Substitutions in a nanobody modelled against a DUF1499 domain-containing protein

Target, a DUF1499 domain-containing protein from Thermoactinomycetaceae: MSGMKRFFSGITETGEHAAETDLKTHYYRARAAEAGERLLQLPKQNPSFKLIHYDQERGEVMFEYKNALGLTHDIVVTIFSITPIRSAVDIHAAIRGRIFDFGWNRKIVRLIYAHLNQTLTTESGA

Starting nanobody (numbered sequentially, not by an antibody scheme): DVQLQASGGGSVQAGGSLRLSCVASQNISFFPYMGWYRQVPGSQRERVALIILGSIDYAGSVEGRFTISRDNAKNSIYLQMNNLKPEDSAVYYCRAGPRDTYWGQGTQVTVSS

Predicted complex (target, then binder):
Amino acid sequence: MSGMKRFFSGITETGEHAAETDLKTHYYRARAAEAGERLLQLPKQNPSFKLIHYDQERGEVMFEYKNALGLTHDIVVTIFSITPIRSAVDIHAAIRGRIFDFGWNRKIVRLIYAHLNQTLTTESGA
Amino acid sequence: DVQLQASGGGSVQAGGSLRLSCVASQNISFFPYMGWYRQVPGSQRERVALIILGSIDYAGSVEGRFTISRDNAKNSIYLQMNNLKPEDSAVYYCRAGPRDTYWGQGTQVTVSS
Repeated sequence: MSGMKRFFSGITETGEHAAETDLKTHYYRARAAEAGERLLQLPKQNPSFKLIHYDQERGEVMFEYKNALGLTHDIVVTIFSITPIRSAVDIHAAIRGRIFDFGWNRKIVRLIYAHLNQTLTTESGA
Repeated sequence: DVQLQASGGGSVQAGGSLRLSCVASQNISFFPYMGWYRQVPGSQRERVALIILGSIDYAGSVEGRFTISRDNAKNSIYLQMNNLKPEDSAVYYCRAGPRDTYWGQGTQVTVSS
């Protein structure tokens, strides 16, 4: 029942070993600071995102996202410097209010990665 | 680097309550990810409760019985555990952040039937 438990948890997270490709860690030919700066531009492209805080030293970008039903999601994007010119990006998304997500978190993950994919050069994880 | 110290464990009979505390070495006001995990010998650590910014999530097995909270003024994270069951016996660990996790020492919770 692992998929059922995760479905009811209200949290969606990416990782190297995620079963779904769109939830796997994404890699970019970019410095960590550059990836962070691209993420800071996301609210201008999509006003449903609101920047809460960017911790450049920790590589953490924090958003709120308001979905079409007016419900708030909390998002943490974590940027890992793999080499001086290569970064990995993971995303944790949660729906506020301890309610059923209905797949909105996964859609948000896709929106964030789509933004990065359009503004940075993607690389394979290997 | 963030250092975490968990405390407040002990022995209690089933149906009892305990409150765990976790003190961070630095200001946690902008820590986006804080949680409690537990581990029994021979098993992997499992997530018990998690705060992500304004969102809170619990493992199904503790829903309605456990409450996670934080006090930024004391750089502390708490786990209030009510209606404890023998299955809740474990070493409990706290975590701050998905990136730079320092688990610290755990605190033992033992629930007798």

All structures and binding outcomes below are computational predictions, and none was measured.

The first mutant combined Y33V, G54S and S55M and was predicted to bind far more weakly than the starting design. Originally, binder Tyr33 in CDR1 lay against target His92. In CDR2, Gly54 and Ser55 hydrogen-bonded to target Asp74, and Ser55 also to the Arg96 backbone. The mutant could not be placed reliably, so no new contacts could be read. Losing the serine hydroxyl may have mattered, but the swaps were not separated.

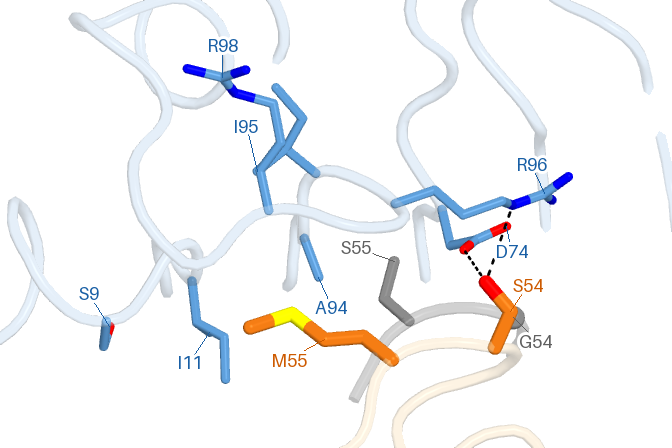
S55M and G54S near target Asp74, Ala94 and Arg96, with old side chains in gray, new ones in orange and target residues in blue. Here and below, any dashes link polar atoms that lie close in one sampled model; a bond that most other predictions lack is treated as absent in the text.

G54K alone was predicted to bind far more tightly than the starting design. The glycine's backbone hydrogen bond to target Asp74 gave way to packing of the lysine against target Arg96. The long aliphatic stem may have supplied useful contact surface, although the swap brought like charges together and the contacts do not fully explain so large a gain. This mutant became the incumbent, the best design so far.

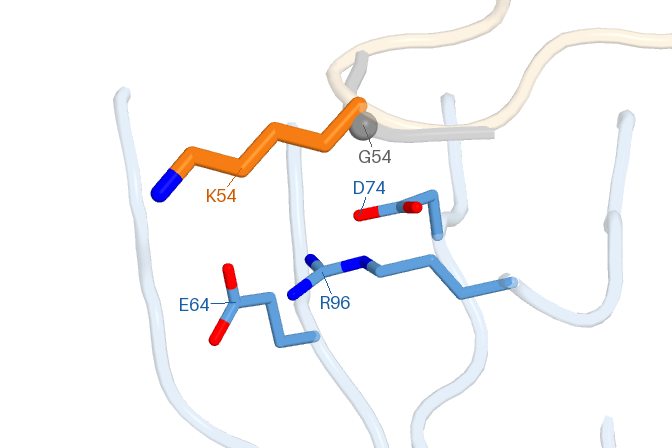
G54K with target Glu64, Asp74 and Arg96.

Adding P32R, Y33L and I52L gave a mutant predicted to bind more tightly still, in a shifted pose. In CDR1, Arg32 kept the proline's contacts with target Glu60, Met62 and Val76 and formed salt bridges to Asp55 and Glu60, despite the nearby positive charge of target Arg58. Binder Leu33 met target His92 as the tyrosine had. In CDR2, Leu52 retained target Ile11 and Ala94, left Asp74, and reached Val76, His92 and Ala93. Elsewhere, binder Arg47 gained a hydrogen bond to target Ser9, while binder Arg99 lost a salt bridge to target Asp90. Charge pairing and broader nonpolar packing could both have helped, and all three swaps were carried forward.

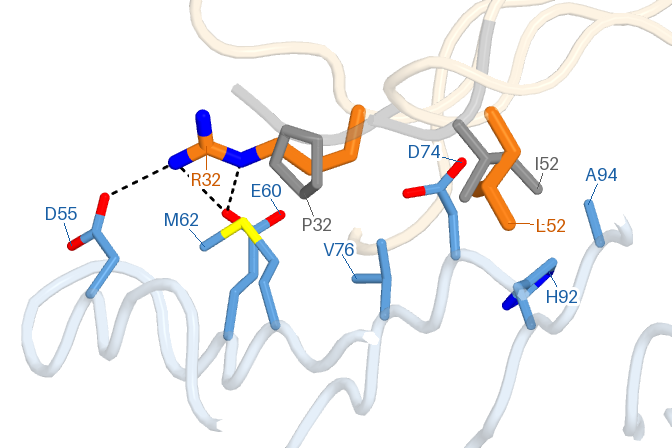
I52L and P32R with target Asp55, Glu60, Met62, Val76, His92 and Ala94.

With L53F in CDR2, predicted binding was far weaker than the incumbent's. The leucine had rested on target Met62, Asp74 and Val76. Phenylalanine no longer reached Val76, and binder Arg32 lost its salt bridge to target Asp55. A rigid ring probably fitted this site poorly and disturbed neighbouring contacts.

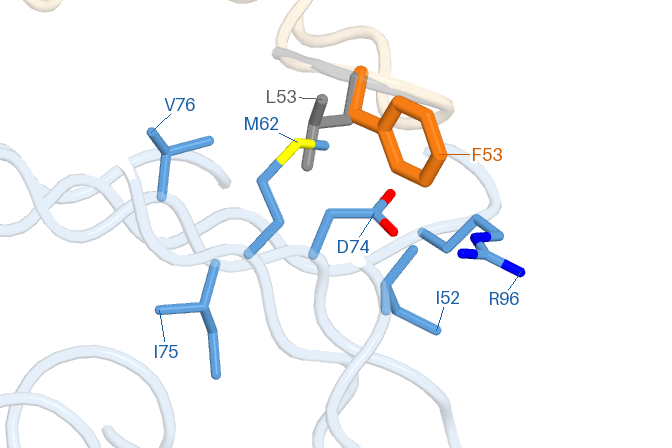
L53F with target Met62, Asp74 and Val76.

The CDR2 swaps L50M, D57V and Y58M together were predicted to tighten binding. Binder Val57 stayed against target Gly10 and Ile11, without the aspartate's hydrogen bond to the Gly10 backbone. Met50 only grazed target Ile11, where leucine had packed, and Met58 brushed target Ile99, whereas tyrosine had leaned on target Arg98. Binder Glu63 traded its salt bridge with target Arg98 for contact with Ile99, and binder Leu33 loosened from target His92. Valine may suit this nonpolar patch better than a carboxylate, but the contacts, mostly losses, offer no clear explanation. This mutant became the incumbent.

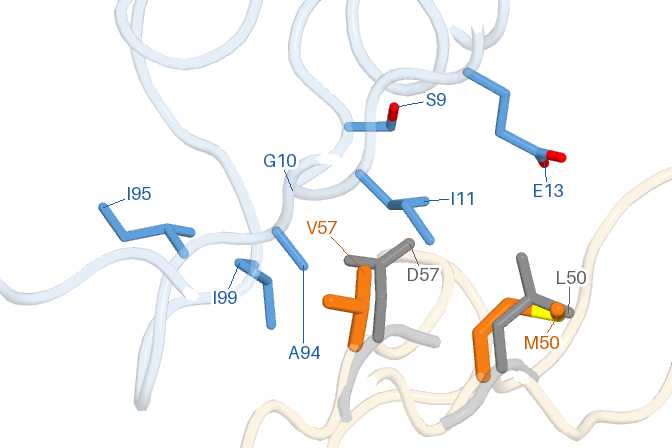
D57V and L50M with target Gly10, Ile11 and Ile99.

L52T was predicted to bind far more weakly. Binder Leu52 had covered target Val76, His92, Ala93 and Ala94, and the threonine mutant had no dependable binding mode. As the only swap, it suggested that this strand surface needs a larger, more hydrophobic side chain.

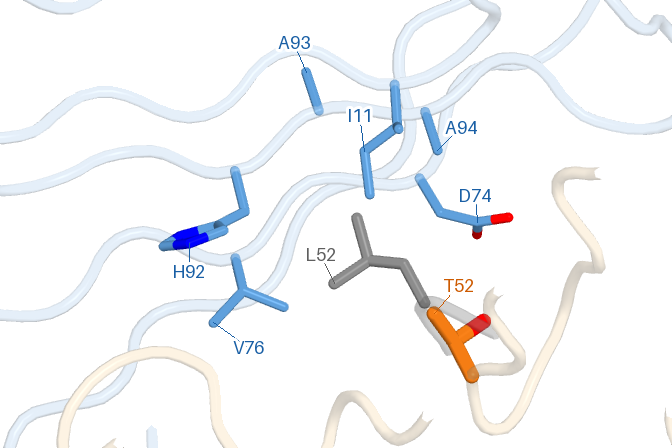
L52T, superimposed on the incumbent's pose, with target Val76, His92, Ala93 and Ala94.

Far weaker binding was predicted for M50L with the CDR3 swaps P98R and R99G. Binder Leu50 packed against target Phe8 and Ile11, improving on the methionine's light touch. However, binder Arg98 abandoned the proline's contacts with target Val76 and His92 for Glu60 and the like-charged Arg58. Binder Arg99 had hydrogen-bonded to the backbones of target Arg58 and Ile79 and lain along Thr78 and Phe80, which glycine scarcely reached. The CDR3 changes seemed the likelier cause.

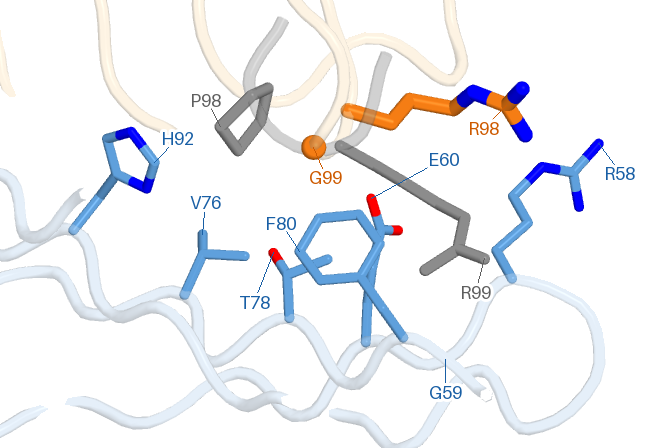
P98R and R99G with target Arg58, Glu60, Val76, Thr78, Phe80 and His92.

The mutant carrying S55R, I56L and V57P was also predicted to bind far more weakly than the incumbent. Binder Ser55 had hydrogen-bonded to target Asp74 and the Ala94 backbone, Ile56 had grazed target Arg98, and Val57 had sat on target Gly10 and Ile11. No credible complex emerged. Arginine may have been too large for the serine's site, or proline may have distorted CDR2.

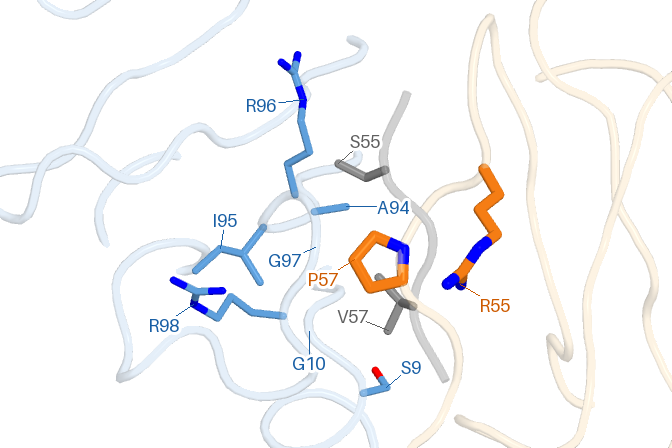
V57P and S55R with target Gly10, Ala94, Arg96 and Arg98.

Combining L53I, K54R and R95N weakened predicted binding. Binder Ile53 touched the same residues as leucine, and Arg54 stayed on target Arg96 while adding a salt bridge to Glu64. In CDR3, Asn95 made no lasting contact where arginine had paired with target Glu13, and binder Arg47 lost its packing on target Ile11. These losses may have outweighed the new salt bridge.

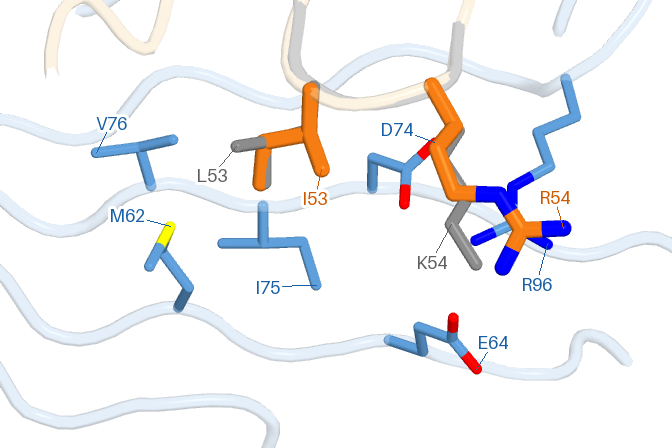
L53I and K54R with target Met62, Glu64, Val76 and Arg96.

M50I, L52N and L53W were together predicted to weaken binding greatly, and the mutant's position on the target was uncertain. Binder Met50 had been peripheral, but Leu52 and Leu53 had covered the target strands around Val76. A polar residue at 52 and a bulky ring at 53 each resembled a single swap already predicted to be costly.

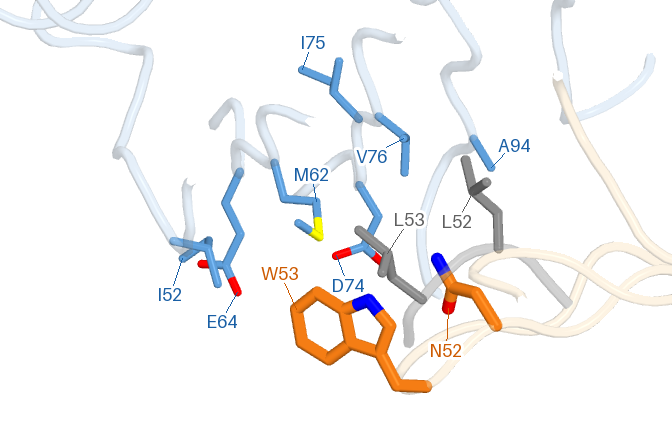
L52N and L53W, superimposed on the incumbent's pose, with target Met62, Asp74, Val76 and Ala94.

For L53H, S55L and R95P, the prediction was again far weaker binding, without a trustworthy pose. The swaps removed the leucine lying on target Met62 and Val76, the hydroxyl bonded to target Asp74, and the charge paired with target Glu13. Any of these losses could have contributed.

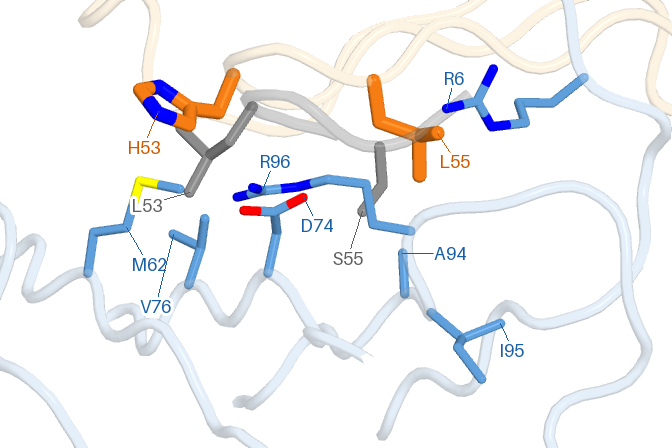
S55L and L53H with target Met62, Asp74, Val76 and Ala94.

A mutant with F30W, L33Y and S55N was predicted to bind far more weakly. Binder Phe30 in CDR1 had leaned on target Arg58, and Leu33 had only skimmed target Ile11, Glu13 and His92. No reliable complex was obtained. Tyr33 had been accommodated in earlier designs, and asparagine, though polar, may not have reproduced the serine's hydrogen-bond geometry at target Asp74.

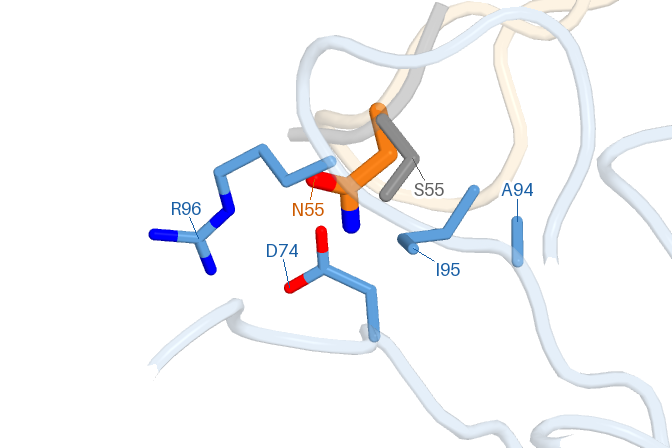
S55N, superimposed on the incumbent's pose, with target Asp74, Ala94 and Arg96.

Predicted binding fell steeply with L52N, L53N and R99K, which left the pose unresolved. Polar amides replaced both binder leucines beside target Val76. Lysine preserved the charge of binder Arg99 but lacked the guanidinium group, which is well suited to bonding the backbones of target Arg58 and Ile79. Its effect could not be separated from that of the asparagines.

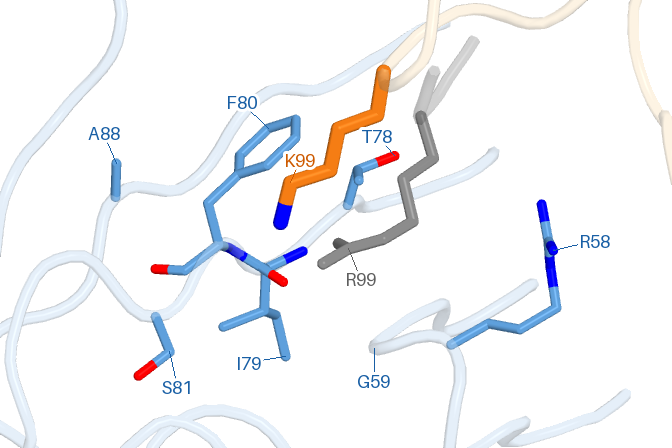
R99K, superimposed on the incumbent's pose, with target Arg58, Thr78, Ile79 and Phe80.

The R32F, I56P and R99P mutant was likewise predicted to bind far more weakly and was not placed with confidence. Phenylalanine could not replace the salt bridges from binder Arg32 to target Asp55 and Glu60, nor could proline donate the hydrogen bonds of binder Arg99. Binder Ile56 had contributed little contact, but proline there may have strained the loop.

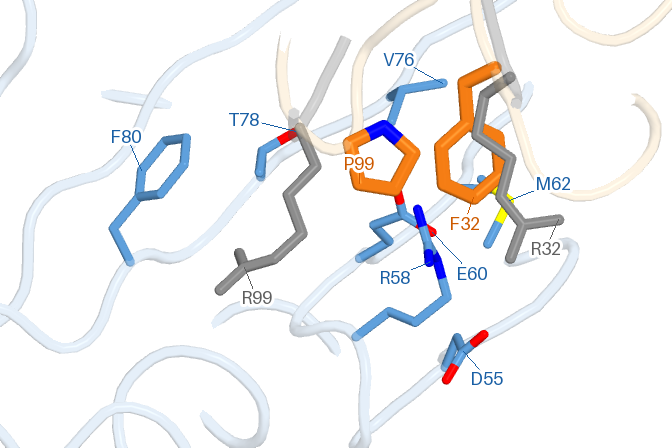
R32F and R99P, superimposed on the incumbent's pose, with target Asp55, Glu60, Thr78 and Phe80.

L33N on its own was predicted to bind more weakly than the incumbent. Asparagine kept the leucine's faint contacts with target Glu13 and His92 but not with Ile11, and binder Glu63 drew away from target Ile99. Even this lightly engaged position appeared to prefer leucine to a polar amide, although the small contact changes explain little.

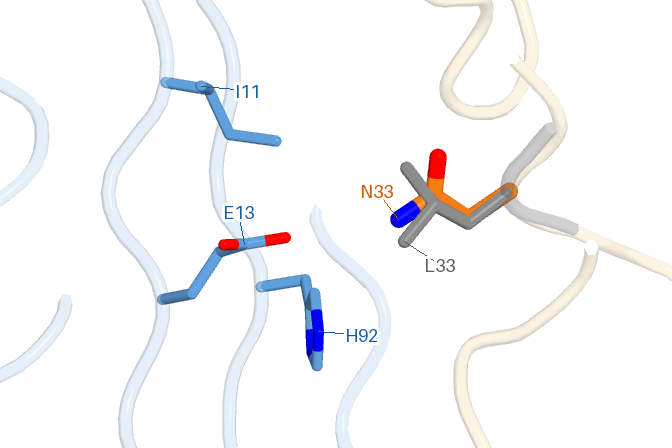
L33N with target Ile11, Glu13 and His92.

S55T, R95Y and R99Y produced a mutant predicted to bind far more weakly, with no well-defined complex. Threonine retained a hydroxyl for target Asp74 but added a branch next to the backbone. The tyrosines removed the binder's CDR3 salt bridge to target Glu13 and the arginine bonded to the target backbone, so the serine swap could not be judged alone.

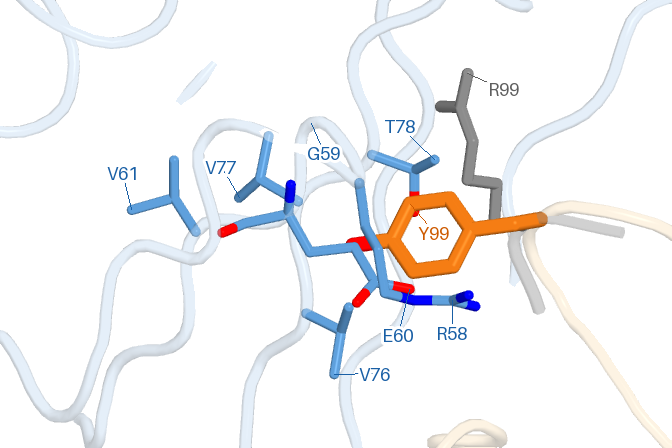
R99Y, superimposed on the incumbent's pose, with target Arg58, Gly59 and Thr78.

Much weaker binding was also predicted for M50R, S55I and R95N, again without a reliable pose. Arginine put a charge where methionine had brushed the nonpolar target Ile11. Isoleucine had no hydroxyl to offer target Asp74, and asparagine could not form a salt bridge with target Glu13.

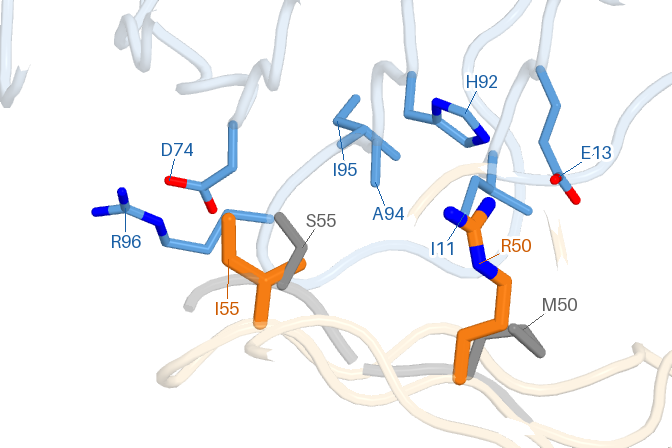
S55I and M50R, superimposed on the incumbent's pose, with target Ile11, Glu13, Asp74 and Ala94.

The mutant bearing R32L, L33A and R99E was predicted to bind far more weakly and adopted a different pose. Binder Leu32, without the arginine's salt bridges, moved to target Asp74, Val76, His92, Ala93 and Ala94, much of the surface that binder Leu52 had occupied. Ala33 now met target Met62, and Glu99 made no persistent contact. The two arginines had probably helped to set the nanobody's orientation.

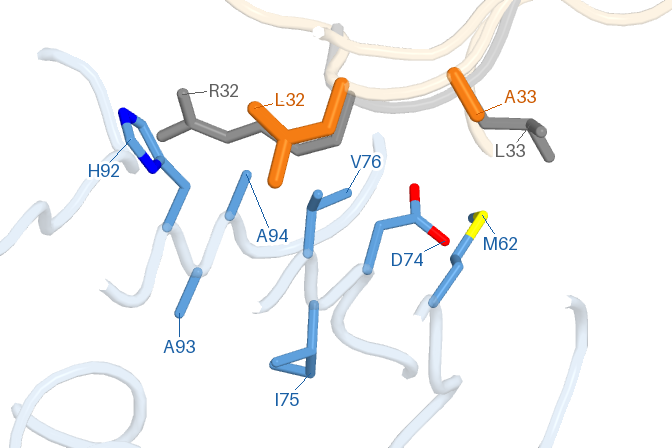
R32L and L33A, with the incumbent superimposed on the mutant's pose, beside target Met62, Val76, His92 and Ala94.

The best design overall was the incumbent carrying P32R, Y33L, L50M, I52L, G54K, D57V and Y58M. It was predicted to bind far more tightly than the starting nanobody, and its interface was modelled with confidence.

Final nanobody: DVQLQASGGGSVQAGGSLRLSCVASQNISFFRLMGWYRQVPGSQRERVAMILLKSIVMAGSVEGRFTISRDNAKNSIYLQMNNLKPEDSAVYYCRAGPRDTYWGQGTQVTVSS

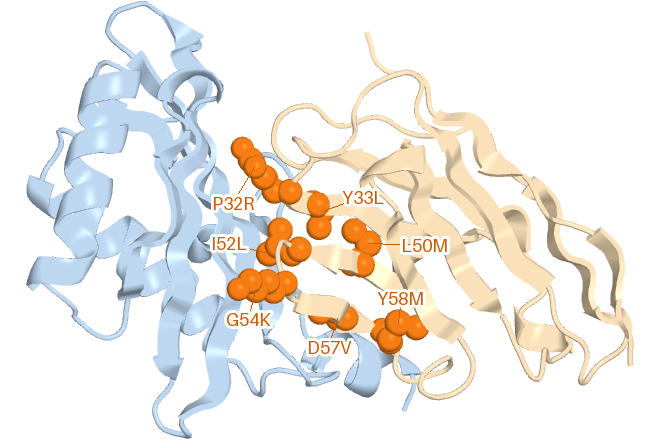
The whole final complex, with the target in pale blue, the binder in pale orange and side chains that differ from the start as orange spheres.

Taken together, the predictions favored an aliphatic centre surrounded by specific polar contacts. Binder Leu52 and Leu53 covered the target strands at Met62, Val76 and His92 to Ala94, and single swaps argued against threonine at 52 and phenylalanine at 53. Single swaps also favored lysine over glycine at binder position 54, against target Arg96, and leucine over asparagine at 33.

The remaining preferences rested on combined swaps and were less certain. They pointed to a small serine at binder position 55 for target Asp74 and the Ala94 backbone, arginine at 32 for target Asp55 and Glu60, arginine at 95 for target Glu13, and arginine at 99 for the backbones of target Arg58 and Ile79. Binder Val57 by target Gly10 and Ile11, and Pro98 by target Val76 and His92, added compact nonpolar contacts. Framework Arg47, which engaged target Ser9, Ile11 and Glu13, was never varied. The predictions favored avoiding polar or aromatic replacements for the central leucines, larger side chains at 55, new prolines in the binding loops, and loss of the arginines at 32, 95 and 99.